# A minibinder against a bacterial Clan AA aspartic protease

An arginine sits on a helix of this bacterial Clan AA aspartic protease, offering both a charged tip and a long hydrocarbon stem. Its neighbours include an aspartate, a valine and a leucine in helical structure, and a phenylalanine in a loop.

Target sequence: MSLKPAPKKVYRKHQTGVNKMGLVYAEIDLISIDDIVLSRRGFLDKDKIKQVTINALVDSGAYMLTINENVRAQLDLPFIEKQFGRLADETLLELDVVGPVEVRFENRRTTVDAIVLPGNTEVLLGSIPMEDMDILVDPKQQKLVVNPAHPYVATKHLK

Starting binder, 65 residues: SNEELKIEYIKELNEAIAEGMNEEVVKKIYDIVRKYAVKLGLSGREYAELLRRALDKYREAYKNR

Folding the sequences together gives this model.
Amino acid sequence: MSLKPAPKKVYRKHQTGVNKMGLVYAEIDLISIDDIVLSRRGFLDKDKIKQVTINALVDSGAYMLTINENVRAQLDLPFIEKQFGRLADETLLELDVVGPVEVRFENRRTTVDAIVLPGNTEVLLGSIPMEDMDILVDPKQQKLVVNPAHPYVATKHLK
Amino acid sequence: SNEELKIEYIKELNEAIAEGMNEEVVKKIYDIVRKYAVKLGLSGREYAELLRRALDKYREAYKNR
Repeated sequence: MSLKPAPKKVYRKHQTGVNKMGLVYAEIDLISIDDIVLSRRGFLDKDKIKQVTINALVDSGAYMLTINENVRAQLDLPFIEKQFGRLADETLLELDVVGPVEVRFENRRTTVDAIVLPGNTEVLLGSIPMEDMDILVDPKQQKLVVNPAHPYVATKHLK
Repeated sequence: SNEELKIEYIKELNEAIAEGMNEEVVKKIYDIVRKYAVKLGLSGREYAELLRRALDKYREAYKNR
């Protein structure tokens, strides 16, 4: 990868993650990229690849995939760096970034890093993985769908 | 400098590969790649590519016995 401007640090608006009508959840798979690489190279059996299926809150107010300590432990995700995160109550926390993680939704996938929130908070699917996979919330159905204009392959905006 | 870090990485990787083909060395190679990915500030995708290249090099070193 080239040296590029880093994605913005995570900023979340107050109303995301609040329990109210209109919250959208989606079933996604999270898979250890380290295990995929080891398996493809013959150093790990396929049935040993660490992965989980979870319902994530679709949260366009977050940039990165956000996971909890339990998911991090299940996938055994290595530390990458620290970043500052701002919680809904404006608390500024220093948070671990871990990964990489493969995210799968229907026929789409992407590789991302994830921020780890303390405790057993719900997983947030942020805008970065959504844009990478070209997936979006259908406003009529209020559910996450593959972009119907590009049903077979993701089409991403180049910046 | 990054050039110095890359030189250190290659030396450490080659020393680990030379120890033999076994599970302990696989773990050592994994740990080395991870350490230098952090030091070099690699993205997750760049780290995954570095790990792939390291494991390919390891396999190639023992392929023709």

All structures and binding outcomes here are computed, and none is measured. Each variant makes its changes to the best design so far.

## The binder's third helix

With G to K at position 44 and L to Y at position 55, the binder is predicted to bind worse than the starting design. Both changes add bulk to the third helix. Neither design can be placed reliably on the target, so contacts cannot explain the difference.

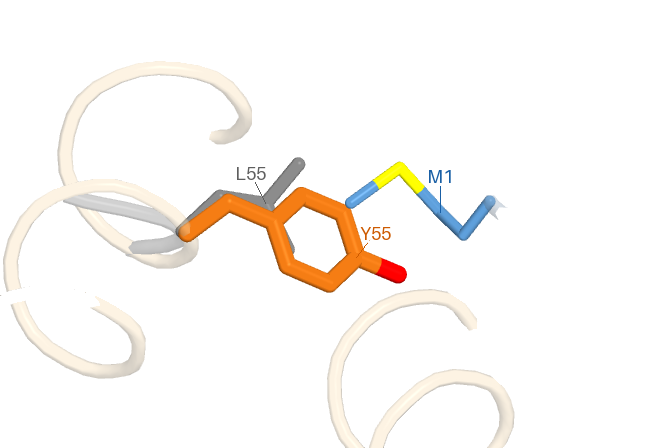
L to Y at position 55, overlaid near target M1, with the old side chain gray, the new one orange and the target blue. In every panel, a dashed line is a polar contact in that particular model; the text follows the consensus of the predictions, so the two can differ.

If we introduce L to H at position 51 and Y to M at position 58, we see looser predicted binding. One site becomes more polar and the other loses its aromatic ring, while the binder's placement stays uncertain.

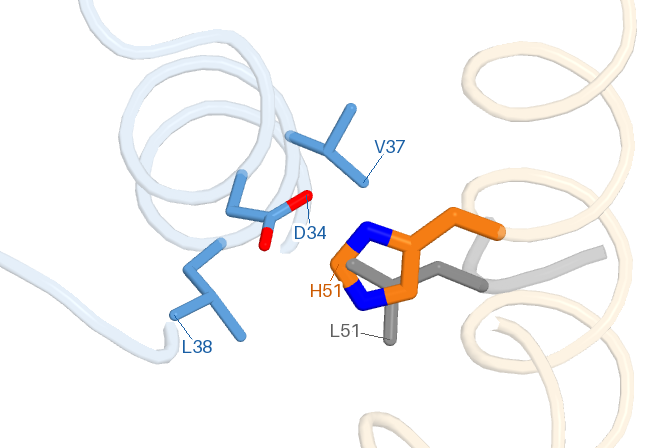
L to H at position 51, with target D34, V37 and L38.

Changing R to N at position 45 and L to P at position 55 weakens predicted binding. Proline lacks the backbone NH that a helix uses for hydrogen bonding, so it may disturb the third helix, though no dependable complex confirms this.

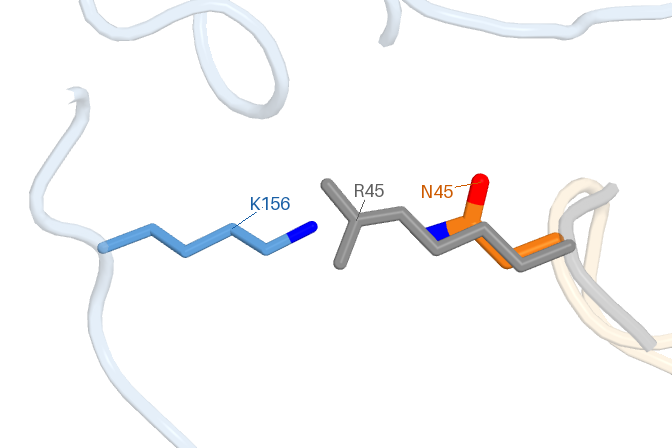
R to N at position 45, overlaid near target K156.

Following E to L at position 46 and L to R at position 51, the target is expected to be bound less well than by the starting design. The helix becomes more positive, but what it touches is unresolved.

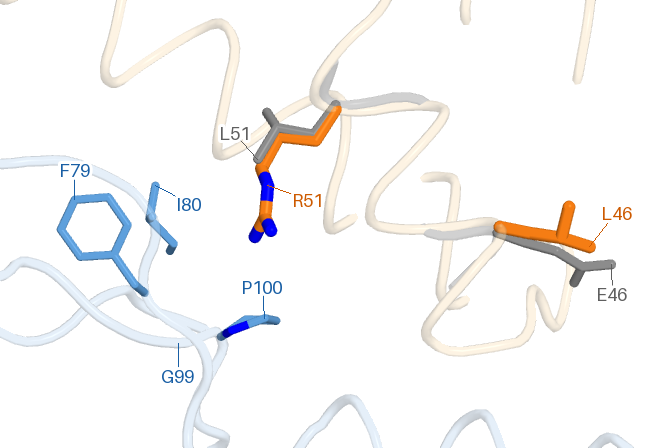
E to L at position 46 and L to R at position 51, overlaid near target F79, I80 and P100.

Under G to I at position 44 and R to Y at position 52, the modelled interface becomes weaker. The added hydrophobic surface brings no settled binding arrangement.

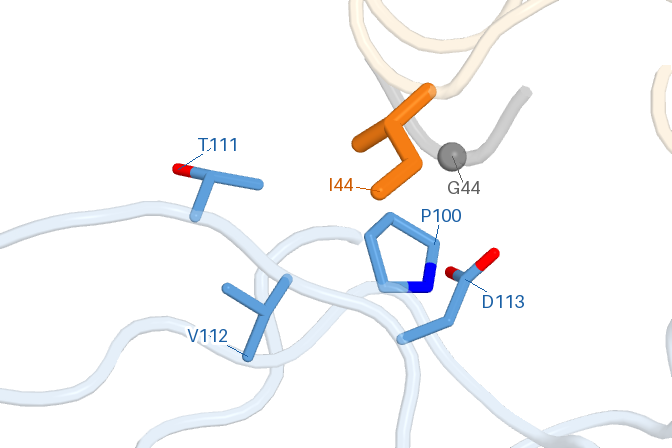
G to I at position 44, with target P100, T111 and V112.

With R to T at position 45 and L to Y at position 51, the binder is predicted to bind worse. Threonine branches close to the backbone and suits helices less than arginine, a possible cost, but there are no trustworthy contacts to inspect.

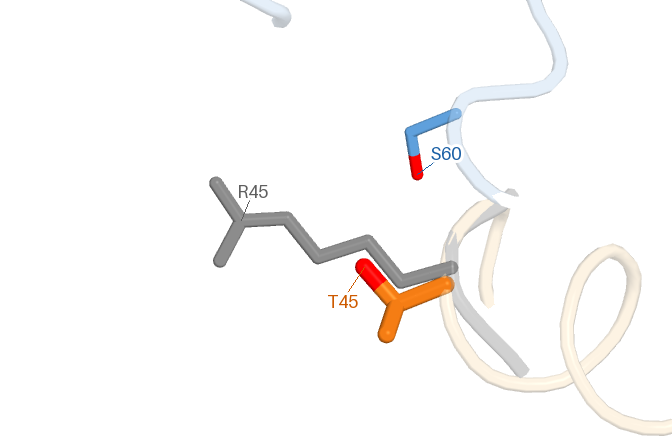
R to T at position 45, overlaid near target S60.

## Along the second and third helices

If we introduce Y to H at position 30, in the second helix, and Y to K at position 58, computed binding loosens. Both tyrosines give way to more polar residues, and the docking remains unclear.

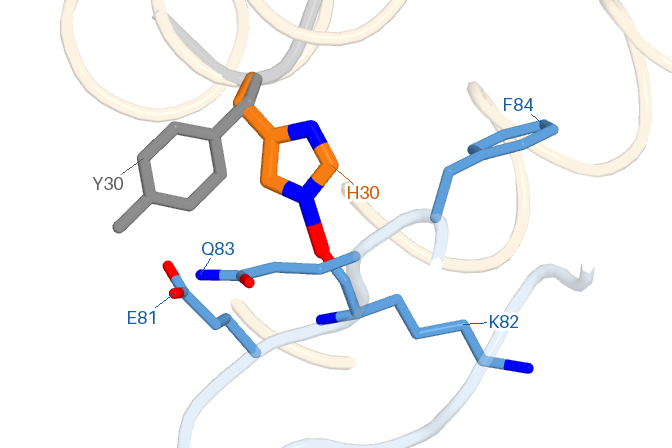
Y to H at position 30, overlaid near target E81 through F84.

Changing A to G at position 48 and Y to S at position 58 weakens expected binding. Both changes shrink side chains and glycine may loosen the helix, although the complex is too uncertain to show a cause.

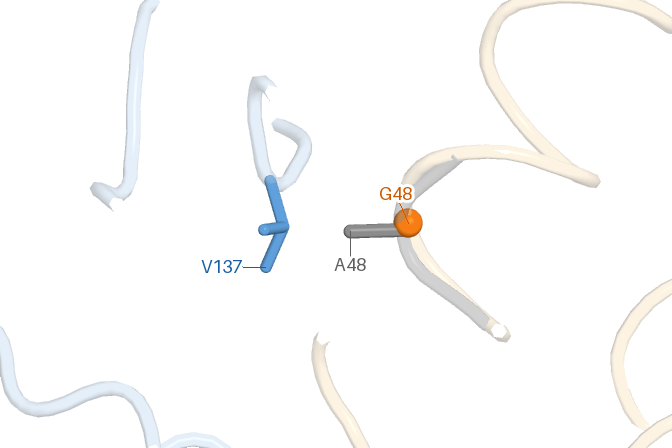
A to G at position 48, overlaid near target V137.

Following L to D at position 51 and Y to K at position 58, the target is predicted to be bound less well. Charges replace largely hydrophobic groups, again without a reliable placement. The starting design remains the best design so far.

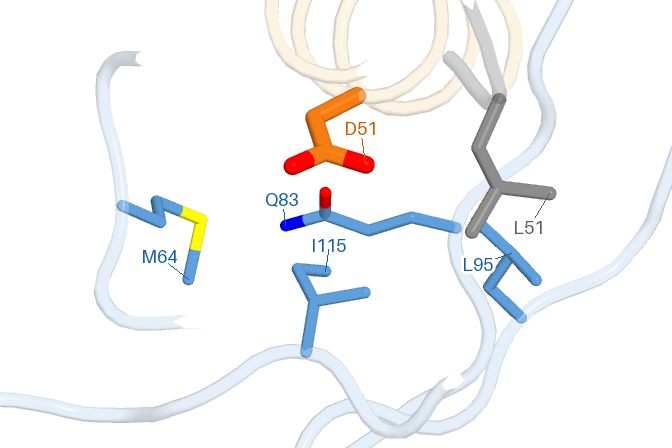
L to D at position 51, overlaid near target M64, L95 and I115.

Under G to A at position 44 and R to I at position 59, the predicted interface becomes far stronger. The binder now has a well-defined position, with its A44 against target strand residues T111 and V112, and its I59 against target R41 and F43.

Alanine probably steadies the helix while supplying a small packing surface. Isoleucine can lie against an arginine stem and a phenyl ring, whereas the earlier arginine might be repelled by target R41. The changes arrive together, so neither earns the credit alone. Both are carried forward.

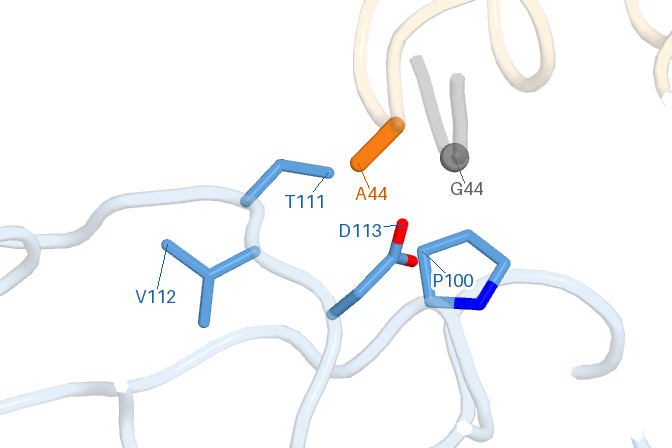
G to A at position 44, with target P100, T111, V112 and D113.

## The target's helix and neighbouring strands

With R to W at position 52 and I to D at position 59, the binder is predicted to bind far worse than the best design so far. Beforehand, binder R52 rests against target V37 and R41, and binder I59 against target R41 and F43. Afterwards, no placement is reliable. Aspartate might seem a good partner for arginine, but it probably cannot replace isoleucine's nonpolar packing. The tryptophan may also crowd the target helix.

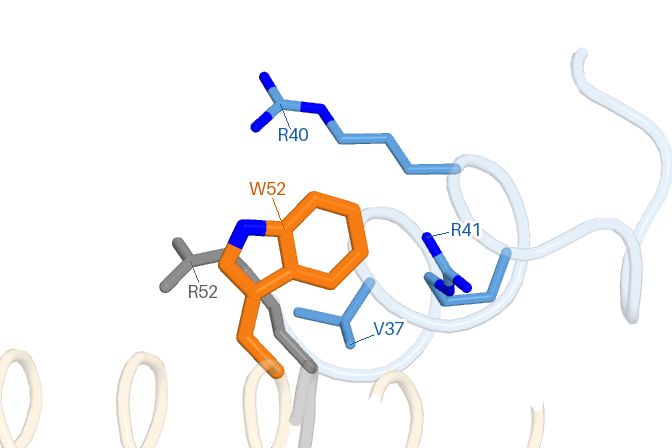
R to W at position 52, with target V37, R40 and R41.

If we introduce R to Y at position 45 and Y to V at position 47, we see much looser predicted binding. Binder R45 hydrogen-bonds to target T110 before the change, while binder Y47 hydrogen-bonds to target D34 and lies against target P100. The variant has no clear docking. Valine has neither tyrosine's reach nor its hydroxyl, which could account for part of the loss.

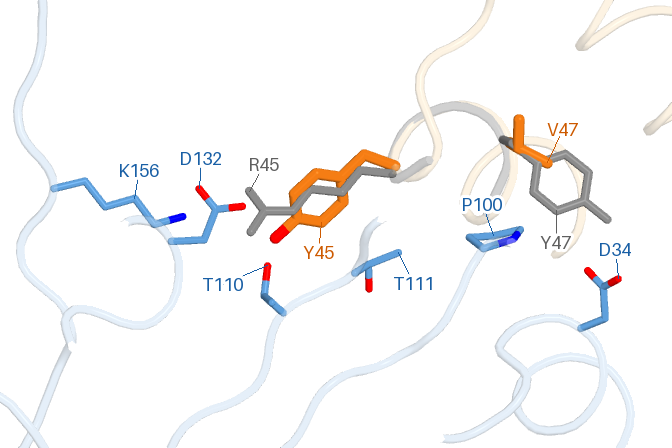
R to Y at position 45 and Y to V at position 47, overlaid near target D34, P100 and T110.

Changing Y to M at position 47 and L to W at position 55 greatly weakens modelled binding and leaves the complex ill-defined. Methionine cannot reproduce the tyrosine's hydrogen bond to target D34. Binder L55 normally nestles against target R41 and F43, where tryptophan may be too large.

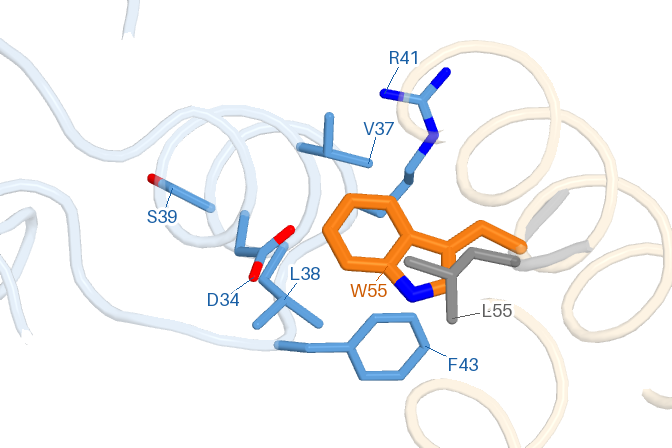
L to W at position 55, overlaid near target V37, L38, R41 and F43.

Following R to W at position 34 and A to T at position 44, the target is expected to be bound far less well. In the best design so far, binder R34 forms a salt bridge with target D34 and hydrogen-bonds to the target backbone at P78 and G99. Tryptophan cannot supply that charge, and threonine may fit poorly where alanine meets target T111 and V112. The variant's own contacts are uncertain.

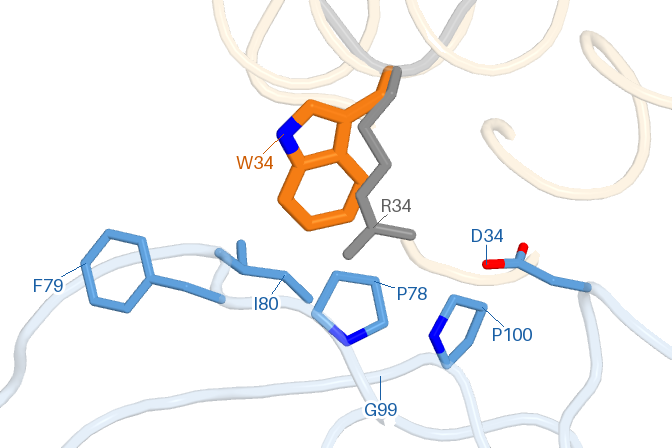
R to W at binder position 34, overlaid near target D34, P78 and G99.

Under A to Y at position 44 and A to M at position 48, the computed interface becomes much weaker. Binder A44 sits against the target strands, and binder A48 only grazes target I33 and V37. Light contact can look like room to grow, yet enlarging both residues leaves no dependable placement, perhaps because they hold the helix away from the surface.

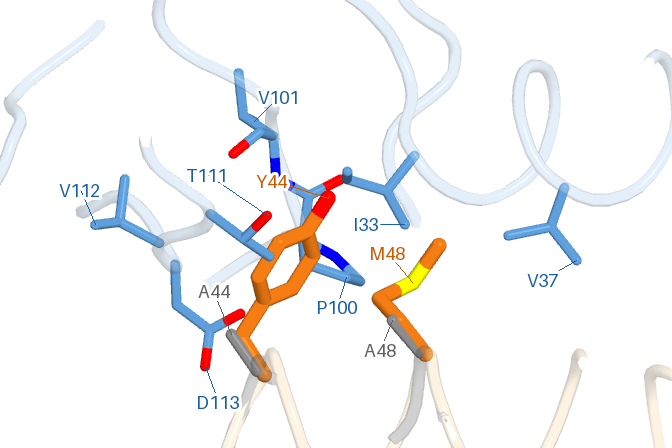
A to Y at position 44 and A to M at position 48, overlaid near target I33, V37, T111 and V112.

## Around target R41 and D34

With R to Q at position 52 and D to L at position 56, the binder is predicted to bind far worse. Binder Q52 gives up the arginine's contact with target V37 but hydrogen-bonds to target R40 and R41, and binder A44 gains contact with target P100. However, the salt bridge from binder D56 to target R41 disappears, and leucine scarcely reaches that arginine. The lost charge pair plausibly outweighs the gains.

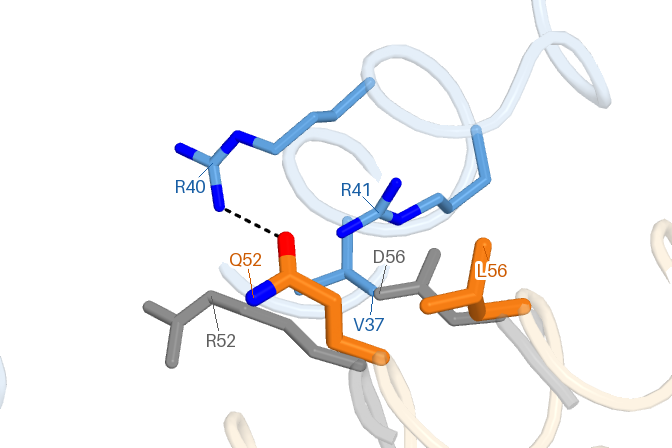
R to Q at position 52 and D to L at position 56, with target V37, R40 and R41.

If we introduce V to L at position 26 and R to G at position 52, we see tighter predicted binding. In the binder's second helix, L26 reaches target L38 as well as the F43 that valine touches. Glycine surrenders the arginine's packing against target V37 and R41, but removes a positive charge beside R41, which now hydrogen-bonds to the glycine backbone.

Elsewhere, binder R45 loses its hydrogen bond to target T110. Better hydrophobic coverage, less repulsion, or both could explain the net gain. Both changes are carried forward.

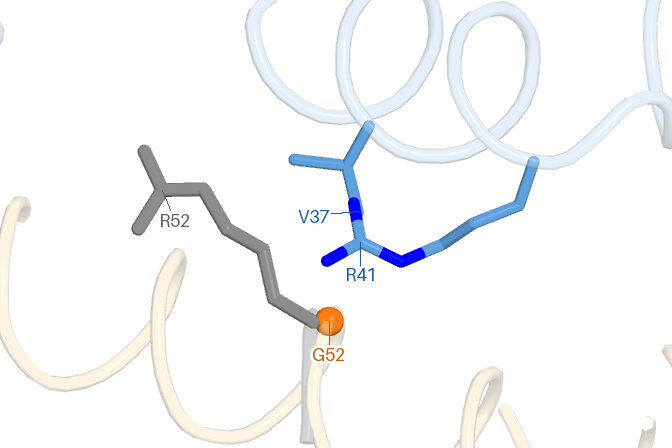
R to G at position 52, with target V37 and R41.

Changing A to L at position 44 and D to T at position 56 sharply weakens predicted binding relative to this new best design. The alanine fits against target P100, T111 and V112, and the aspartate pairs with target R41, whereas the variant cannot be placed with confidence. Crowding at position 44 and loss of charge at position 56 would both agree with earlier variants.

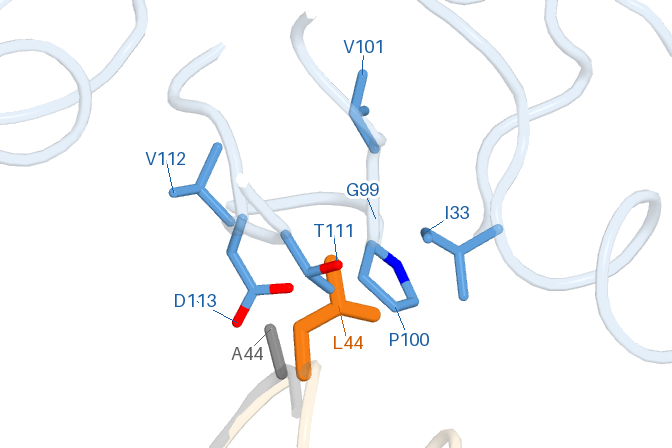
A to L at position 44, overlaid near target P100, T111 and V112.

Following R to H at position 34 and G to N at position 52, the target is predicted to be bound far less well. Binder H34 still touches target P78 and trades a hydrogen bond to the target backbone at G99 for one at F79, but the salt bridge to target D34 is gone. Binder N52 touches target V37 and hydrogen-bonds to target R41. Binder V38, L51 and L55 gain contacts with target I80, D34 and V37, respectively. Once more, extra contacts appear not to repay a lost salt bridge, although the asparagine may carry its own cost.

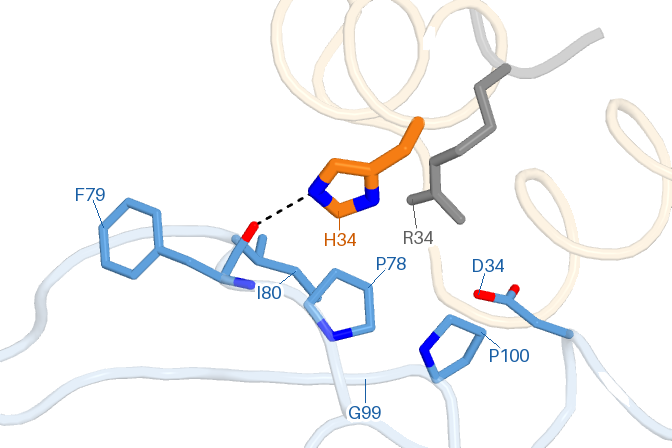
R to H at binder position 34, with target D34, P78, F79 and G99.

## The interface as a whole

The best design overall carries V to L at position 26, G to A at position 44, R to G at position 52 and R to I at position 59. It is predicted to bind far better than the starting design.

Final sequence: SNEELKIEYIKELNEAIAEGMNEEVLKKIYDIVRKYAVKLGLSAREYAELLGRALDKYIEAYKNR

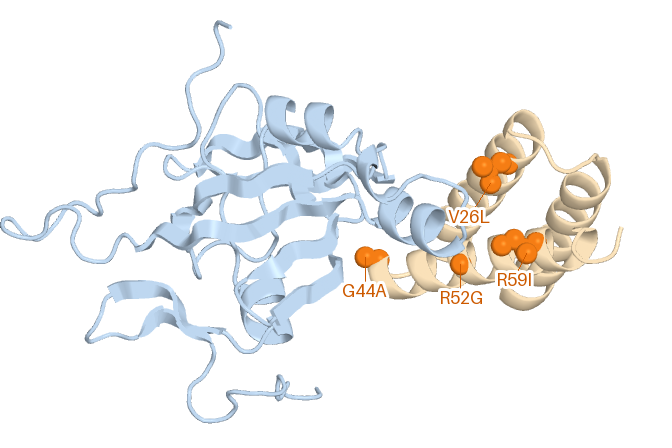
The final complex, with the target pale blue, the binder pale orange and side chains that differ from the start as orange spheres.

The predictions favor complementary charges: arginine at binder position 34 for target D34, and aspartate at position 56 for target R41. Binder Y30 and Y47 add hydrogen bonds to target D34. Binder R45 pairs with target D132 in the final model, although it also lies near the like-charged target K156.

They also favor hydrophobic coverage of target V37, L38, F43 and the stem of R41, supplied by binder L26, L51, L55, Y58 and I59. Small residues fare best at two binder positions: alanine at 44, against the target strands, and glycine at 52, beside target R41.

Because every variant pairs its changes, these preferences are inferences. Taken together, the predictions argue against anything larger than alanine at position 44, charge at position 59, oversized rings at position 55, removing the tyrosine at position 47, and trading the salt bridges to target D34 or R41 for neutral contacts.